Q: How does a binder grip a protein surface where greasy strand residues lie among acidic side chains, and backbone groups need hydrogen-bond partners? The target here is a cupin type-2 domain-containing protein from Micromonosporaceae, and the binder is a nanobody.

Target: MDRGGFRRYDEPGFRTHNEPGPHTHTVPEVFCIFQGSGTIEINGARADRFTAGDVLLIEPGEDHHLISEGDEPLVFSWMHLLP

Starting nanobody: EVQLVESGGGLVQPGGSLRLSCAASGFTLSSYSMSWVRQAPGKGLEWIGRIGSGGSTDYNPSLKSLVTISRDNSKNTLYLQMNSLRAEDTATYYCARVGFVKIHRGNISYLYHYWGQGTTVTVSS

Modelled complex:
């Protein structure tokens, strides 16, 4: 079943899925960034930056976390894609 | 373990053709978007093109008339056909699996977590 949602994080430095262990999916995941800026970590490393207006696609099996690094709340939608 | 191994490089005369191979193991090649990238001596990386999981291809406009990317799913192998080779095509050629895509102001950038070791092509008379 497809899953998607909308997220808002007010805290500077917030890191998504900050529990121990990797955060991966068996399907691709898309993030649409509406507000804020920061860094995406892929497989434990800072991979790229993002800002409002960016679309991010994470391939299956890639460990990923968004880190809010700007002055504004991080606001995005997310969705899991069907094969 | 994900591995990518390029082969088929070597010395070729200007105007010649060459087909490079990229053998994939540890994953199903057709489930991922794959790119060919090259690096000339003393230069940065240059994207050649990409084949998506569905088989669609996309090429660097400056190279589009000279290259073709294909794959053989039964051999889990990616290919790069190069024609009308010139001295400026001398480079190390890599295949890479796309792990992440960013669209920023309509521009697409790819991040590759898995790379091959590269195969060297020298175009010289």
């Amino acid at each position: 079943m497809d899953r998607g949602g909308f997220r808002r994080y007010d805290e500077p430095g917030f890191r998504t899925h900050n529990e121990p262990g990797p955060h991966t999916h068996t399907v691709p995941e898309v993030f649409c960034i509406f507000q804020g800026s920061g860094t995406i970590e892929i497989n434990g490393a800072r991979a790229d930056r993002f800002t409002a207006g960016d679309v991010l696609l994470i391939e299956p099996g890639e460990d990923h976390h968004l880190i809010s690094e700007g002055d504004e709340p991080l606001v995005f939608s997310w969705m899991h894609l069907l094969p | 373990e994900v591995q990518l191994v390029e082969s088929g490089g070597g010395l070729v005369q200007p105007g010649g053709s060459l087909r490079l191979s990229c053998a994939a193991s540890g994953f199903t090649l057709s489930s991922y978007s794959m790119s060919w990238v090259r690096q000339a001596p003393g230069k940065g990386l240059e994207w050649i093109g990409r084949i998506g999981s569905g088989g669609s291809t996309d090429y660097n406009p400056s190279l589009k008339s000279l290259v073709t990317i294909s794959r053989d799913n039964s051999k889990n192998t990616l290919y790069l056909q190069m024609n009308s080779l010139r001295a400026e095509d001398t480079a190390t050629y890599y295949c890479a699996r796309v792990g992440f895509v960013k669209i920023h102001r309509g521009n697409i950038s790819y991040l590759y977590h898995y790379w091959g070791q590269g195969t060297t092509v020298t175009v010289s008379s």

A: All structures here are modelled, and computation rather than measurement decides whether a mutation strengthens, weakens or maintains binding. Numbering is sequential along each chain, with no antibody scheme.

The nanobody's CDR3 loop runs along a target strand, with G99, V101 and I103 pairing backbone to backbone with target E59, L57 and V55. Binder F100 lies against a hydrophobic patch, and L111 rests on target A47. Binder R97 and K102 form salt bridges with target E62 and D48, while binder H104 hydrogen-bonds to target D54. From CDR1, Y32 leans on target E59 and P60.

Q: The first trial is H113->S, at a CDR3 histidine that only grazes target N43 and E62. Is the variant expected to keep, gain or lose binding?

A: It is likely to gain a great deal, and becomes the incumbent, the best design so far and the base for further mutations. S113 hydrogen-bonds to target E62, and binder F100 picks up target I42. A small hydroxyl probably fits beside the carboxylate better than a ring does.

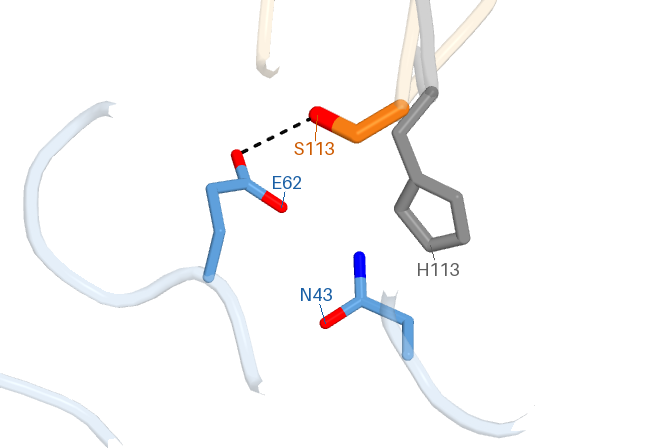
H113->S near target N43 and E62, with the old side chain gray, the new one orange and target residues blue. These views use one predicted model apiece and draw its polar contacts as dashes; the description keeps to bonds found in a majority of the models.

Q: Evaluate R97->L against the incumbent. This CDR3 arginine pairs with target E62.

A: It probably underperforms by a wide margin, so R97 stays. Leucine finds no lasting contact, and binder Y32 loses a hydrogen bond to the backbone of target P60. The charge pair appears to anchor this end of the interface.

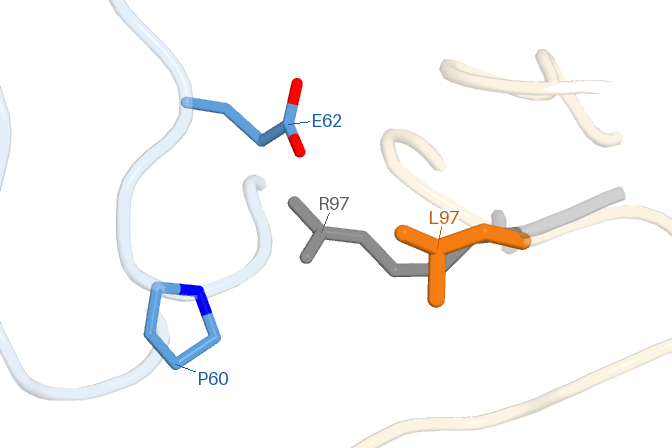
R97->L with target P60 and E62.

Q: Does V98->I + I103->L reduce binding? In CDR3, V98 skims target E59 and E62, while I103 lies against target V55.

A: No, predicted binding holds, and the incumbent is unchanged. I98 just brushes E59, and L103 keeps both the backbone bond and the packing with V55. These conservative swaps seem to leave the strand pairing undisturbed.

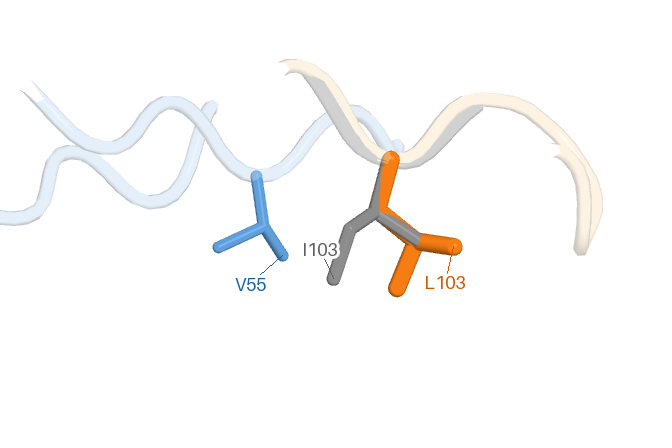
I103->L beside target V55.

Q: Y32->K + V98->R changes that same valine and the CDR1 tyrosine resting on target E59 and P60. Should I expect binding to hold, rise or fall?

A: It is likely to fall, so neither is kept. K32 retains the bond to the P60 backbone and forms a salt bridge with target E62, and R98 forms another with E59. However, the tyrosine's packing is gone, and binder F100 loses target L56. Exposed charge pairs may not repay those losses, though the two mutations cannot be separated.

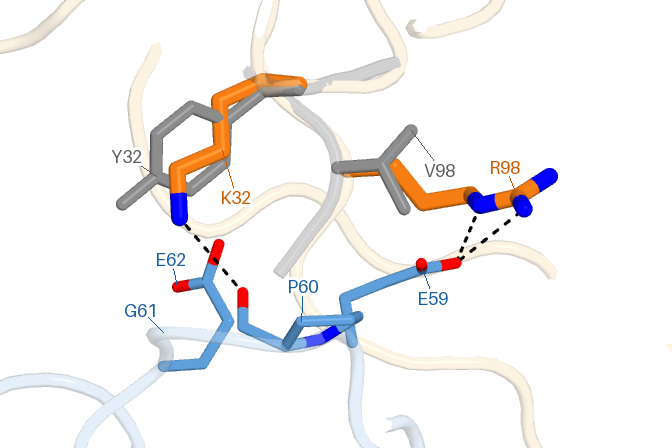
Y32->K + V98->R near target E59, P60, G61 and E62, with the old binder laid onto the new pose.

Q: How does Y32->R + S113->K compare with the incumbent? It replaces the ring on target E59 and P60, and the serine bonded to target E62.

A: It probably underperforms, and is set aside. R32 still contacts P60 and bonds to its backbone, but no longer covers E59. K113 lies against target N43 without the E62 bond. Either loss could matter.

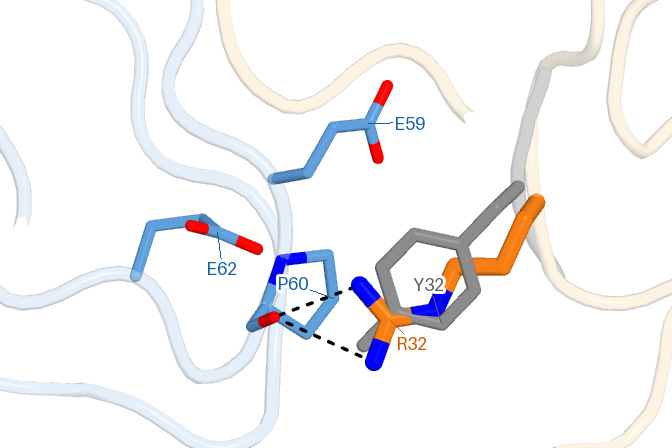
Y32->R with target E59, P60 and E62.

Q: Does S31->A + Y32->K weaken binding? Unlike the tyrosine, its CDR1 neighbour S31 has no stable contact with the target.

A: Yes, it is predicted to, and both are dropped. A31 makes no stable contact either, while K32 again bonds to target P60 and pairs with E62. Lost ring packing is a plausible cause, although the alanine's effect is not isolated.

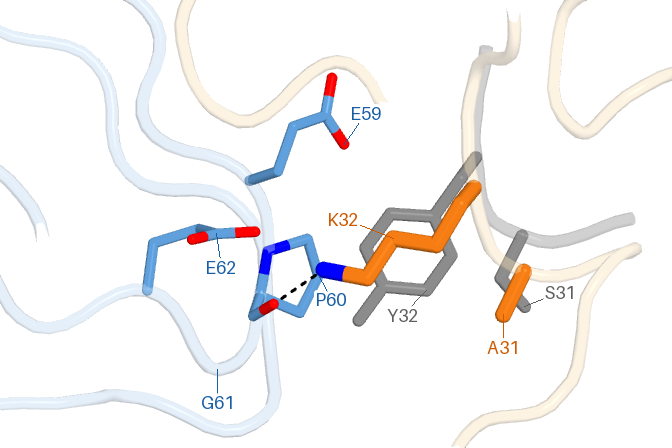
S31->A + Y32->K with target E59, P60, G61 and E62.

Q: G99->H adds a side chain where the CDR3 backbone bonds to target E59. Is binding expected to improve, persist or decline?

A: It is likely to decline sharply, so glycine stays. The variant has no reliable modelled pose, leaving no contacts to interpret. One possibility is that a ring cannot fit where the backbones meet.

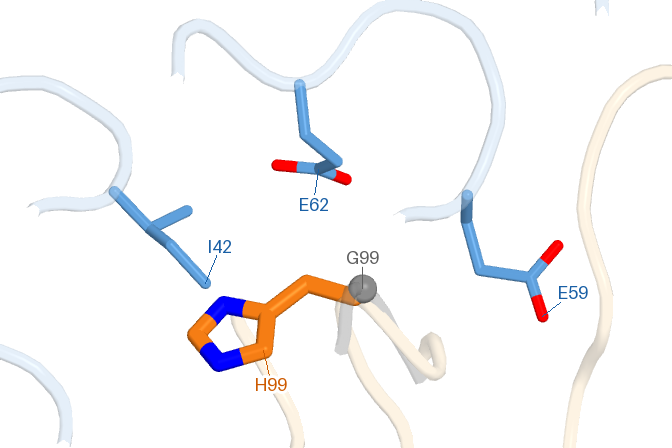
G99->H with target I42, E59 and E62.

Q: Assess K102->V against the incumbent. This CDR3 lysine pairs with target D48, bonds to the R49 backbone and lies against D54 and L56.

A: It probably does worse, and is not adopted. V102 keeps only the L56 contact, while binder F100 trades target L56 for A47. Valine presumably supplies some packing but cannot replace the charged tip.

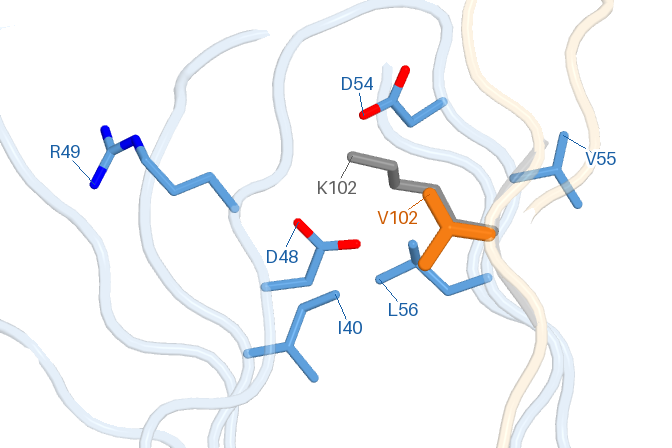
K102->V among target I40, D48, R49, D54, V55 and L56.

Q: Does Y114->D lower binding? This tyrosine at the end of CDR3 hardly reaches target E62.

A: Yes, computed binding drops, so Y114 remains. D114 has no persistent target contact, and binder S113 loses its bond to E62. An added negative charge near that glutamate may unsettle the arrangement.

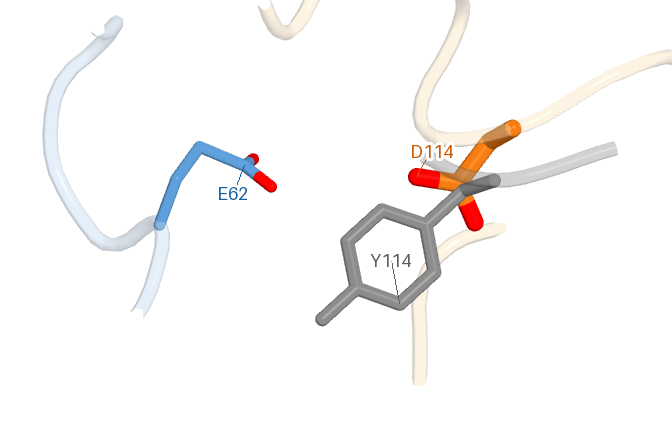
Y114->D near target E62.

Q: G99->E + I103->V alters the residues paired with the backbones of target E59 and V55. Would it keep, gain or lose binding?

A: It is likely to lose heavily, and the incumbent stands. Both backbone bonds survive and V103 still meets V55, but E99 presses against target E62, and binder S113 loses its bond there. Repulsion between the acids is the likeliest explanation, though the valine may contribute.

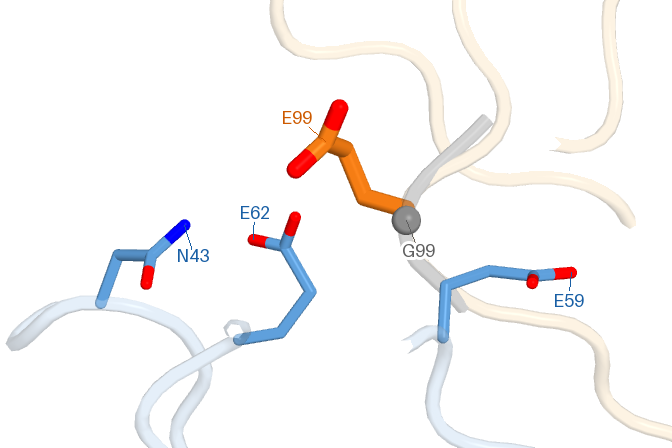
G99->E with target N43, E59 and E62.

Q: Weigh K102->D against the incumbent. It reverses the charge of the lysine paired with target D48.

A: It probably falls far short, so lysine is retained. No dependable pose emerges. An acid would face target D48 and D54, and repulsion could explain why it fares worse than neutral valine.

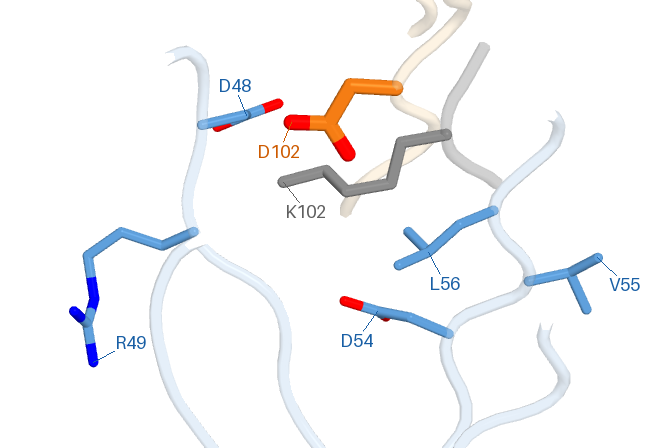
K102->D laid onto the earlier design's pose, with target D48, R49, D54, V55 and L56.

Q: Does F100->M reduce binding? This CDR3 ring contacts target I40, I42, D48, L56 and I58.

A: No, it increases predicted binding, and this variant becomes the incumbent. M100 touches the same residues except I42, and binder K102 stops resting on target D54. The contacts alone do not explain the gain. Perhaps a flexible chain settles into the patch more easily than a rigid ring.

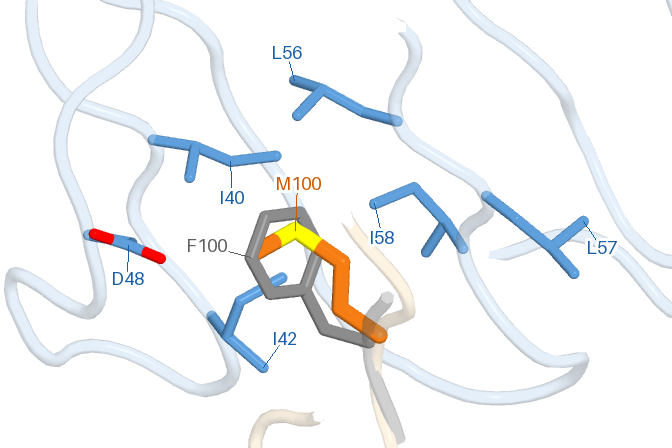
F100->M among target I40, I42, D48, L56, L57 and I58.

Q: G99->A adds a methyl group to the glycine bonded to target E59. What is expected of binding?

A: A loss is likely, so G99 is kept. A99 preserves the backbone bond and now touches target E62. Since even this small addition costs something, the position probably needs glycine's lack of bulk or its backbone freedom.

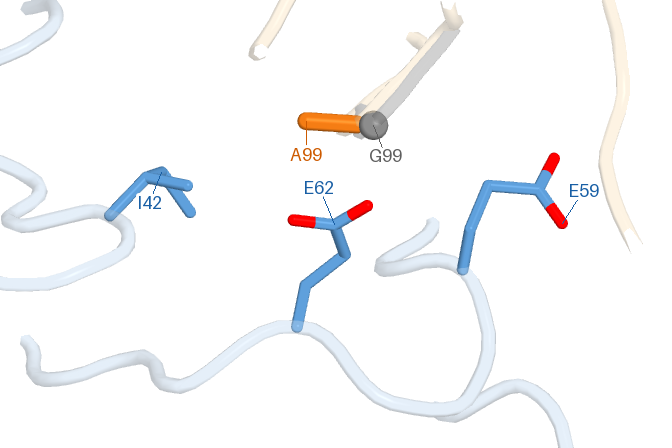
G99->A with target I42, E59 and E62.

Q: Evaluate S113->K alone, replacing the hydroxyl that bonds to target E62.

A: It probably trails the incumbent badly, and serine stays. K113 forms a salt bridge with E62 and binder K102 gains packing on target D48, but binder M100 loses target L56. Together with the histidine result, this suggests that small size matters more here than complementary charge.

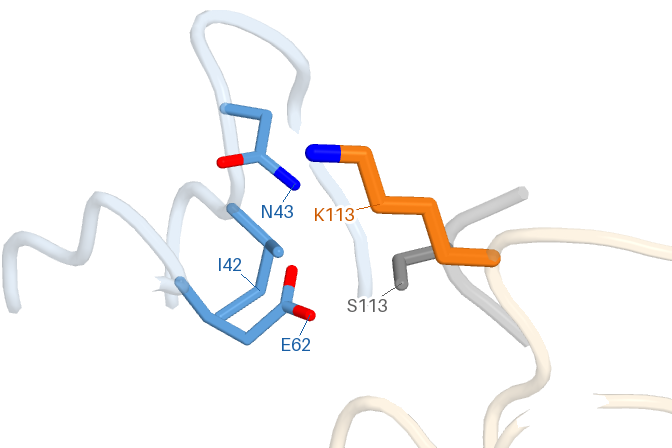
S113->K with target I42, N43 and E62.

Q: Does M100->V + K102->R cost binding? The methionine contacts target I40, D48, L56 and I58, and the lysine engages target D48, R49 and L56.

A: Yes, the predicted loss is large, and neither is carried forward. The binder shifts position: V100 meets target I42 and I58, while R102 stays on L56 but pairs with D54 instead of D48. Binder L111 comes away from target I42 and A47. Valine's short reach, arginine's different pairing or both may displace the loop.

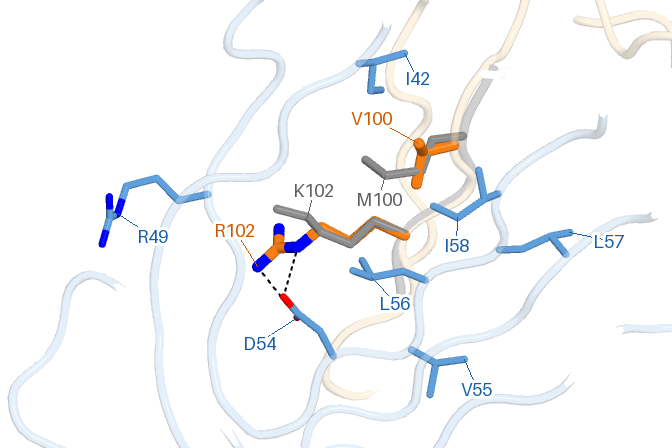
M100->V + K102->R with target I42, R49, D54, V55, L56, L57 and I58.

Q: M100->L + L111->W changes that same methionine and the CDR3 leucine on target I42 and A47. Is binding expected to stay level, rise or fall?

A: It is likely to rise, making this the new incumbent. L100 sits against target I42 and L56. W111 spreads over target I42, A45 and A47 and hydrogen-bonds to the A47 backbone, while binder K102 gains packing on target D48. The indole's broad face and NH donor plausibly help, but neither mutation can be credited alone.

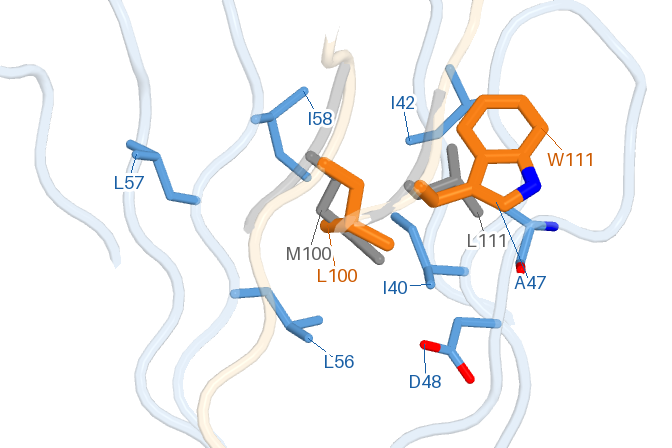
M100->L + L111->W with target I40, I42, A47, D48, L56, L57 and I58.

Q: Compare Y32->G with the incumbent. The tyrosine covers target E59 and P60 and bonds to the P60 backbone.

A: It probably underperforms, so Y32 stays. G32 only grazes E59. Binder R97 gains a bond to the P60 backbone and binder V98 settles against E59, but these apparently cannot make up for the ring.

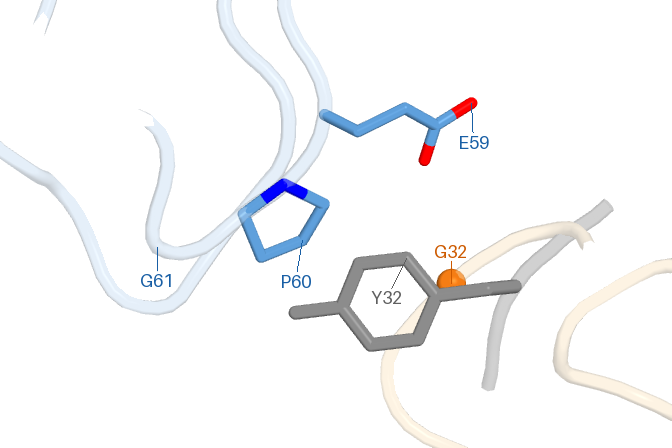
Y32->G with target E59, P60 and G61.

Q: Which design ranks best overall?

A: The one carrying F100->L + L111->W + H113->S relative to the start. It is predicted to bind far better than the starting nanobody, and its interface is modelled with confidence.

Its sequence: EVQLVESGGGLVQPGGSLRLSCAASGFTLSSYSMSWVRQAPGKGLEWIGRIGSGGSTDYNPSLKSLVTISRDNSKNTLYLQMNSLRAEDTATYYCARVGLVKIHRGNISYWYSYWGQGTTVTVSS

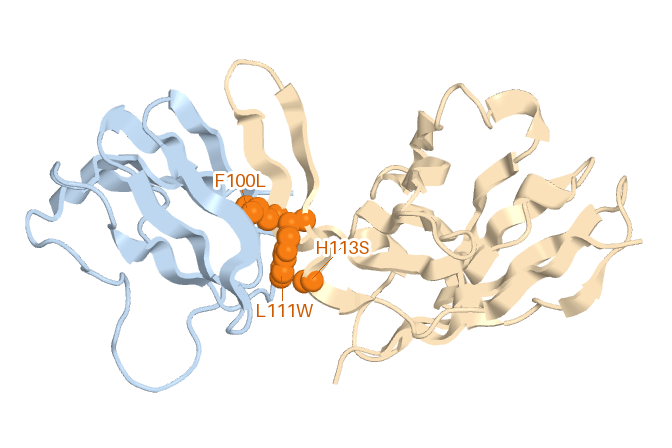
The whole final complex, with the target pale blue, the binder pale orange and side chains that differ from the start as orange spheres.

Q: What does this target want from a binder?

A: The predictions favor a CDR3 that pairs with the backbone of target V55, L57 and E59 through binder positions 103, 101 and 99, with glycine at 99. Beside it, they favor a flexible hydrophobic side chain at 100: methionine, or leucine together with W111 covering target I42, A45 and A47.

The target's acids are best met by particular partners: binder R97 and a small hydroxyl at 113 for E62, and binder K102 for D48. Binder H104 bonds to target D54, though no trial tests it. At binder position 32, tyrosine is preferred over target E59 and P60.

The predictions argue against side chains at 99, acids at 102 or 114, and removing the charge at 97 or 102. They also discourage adding positive charge merely because the site is acidic, since variants with lysine at 32 or 113 can form new salt bridges and still rank lower.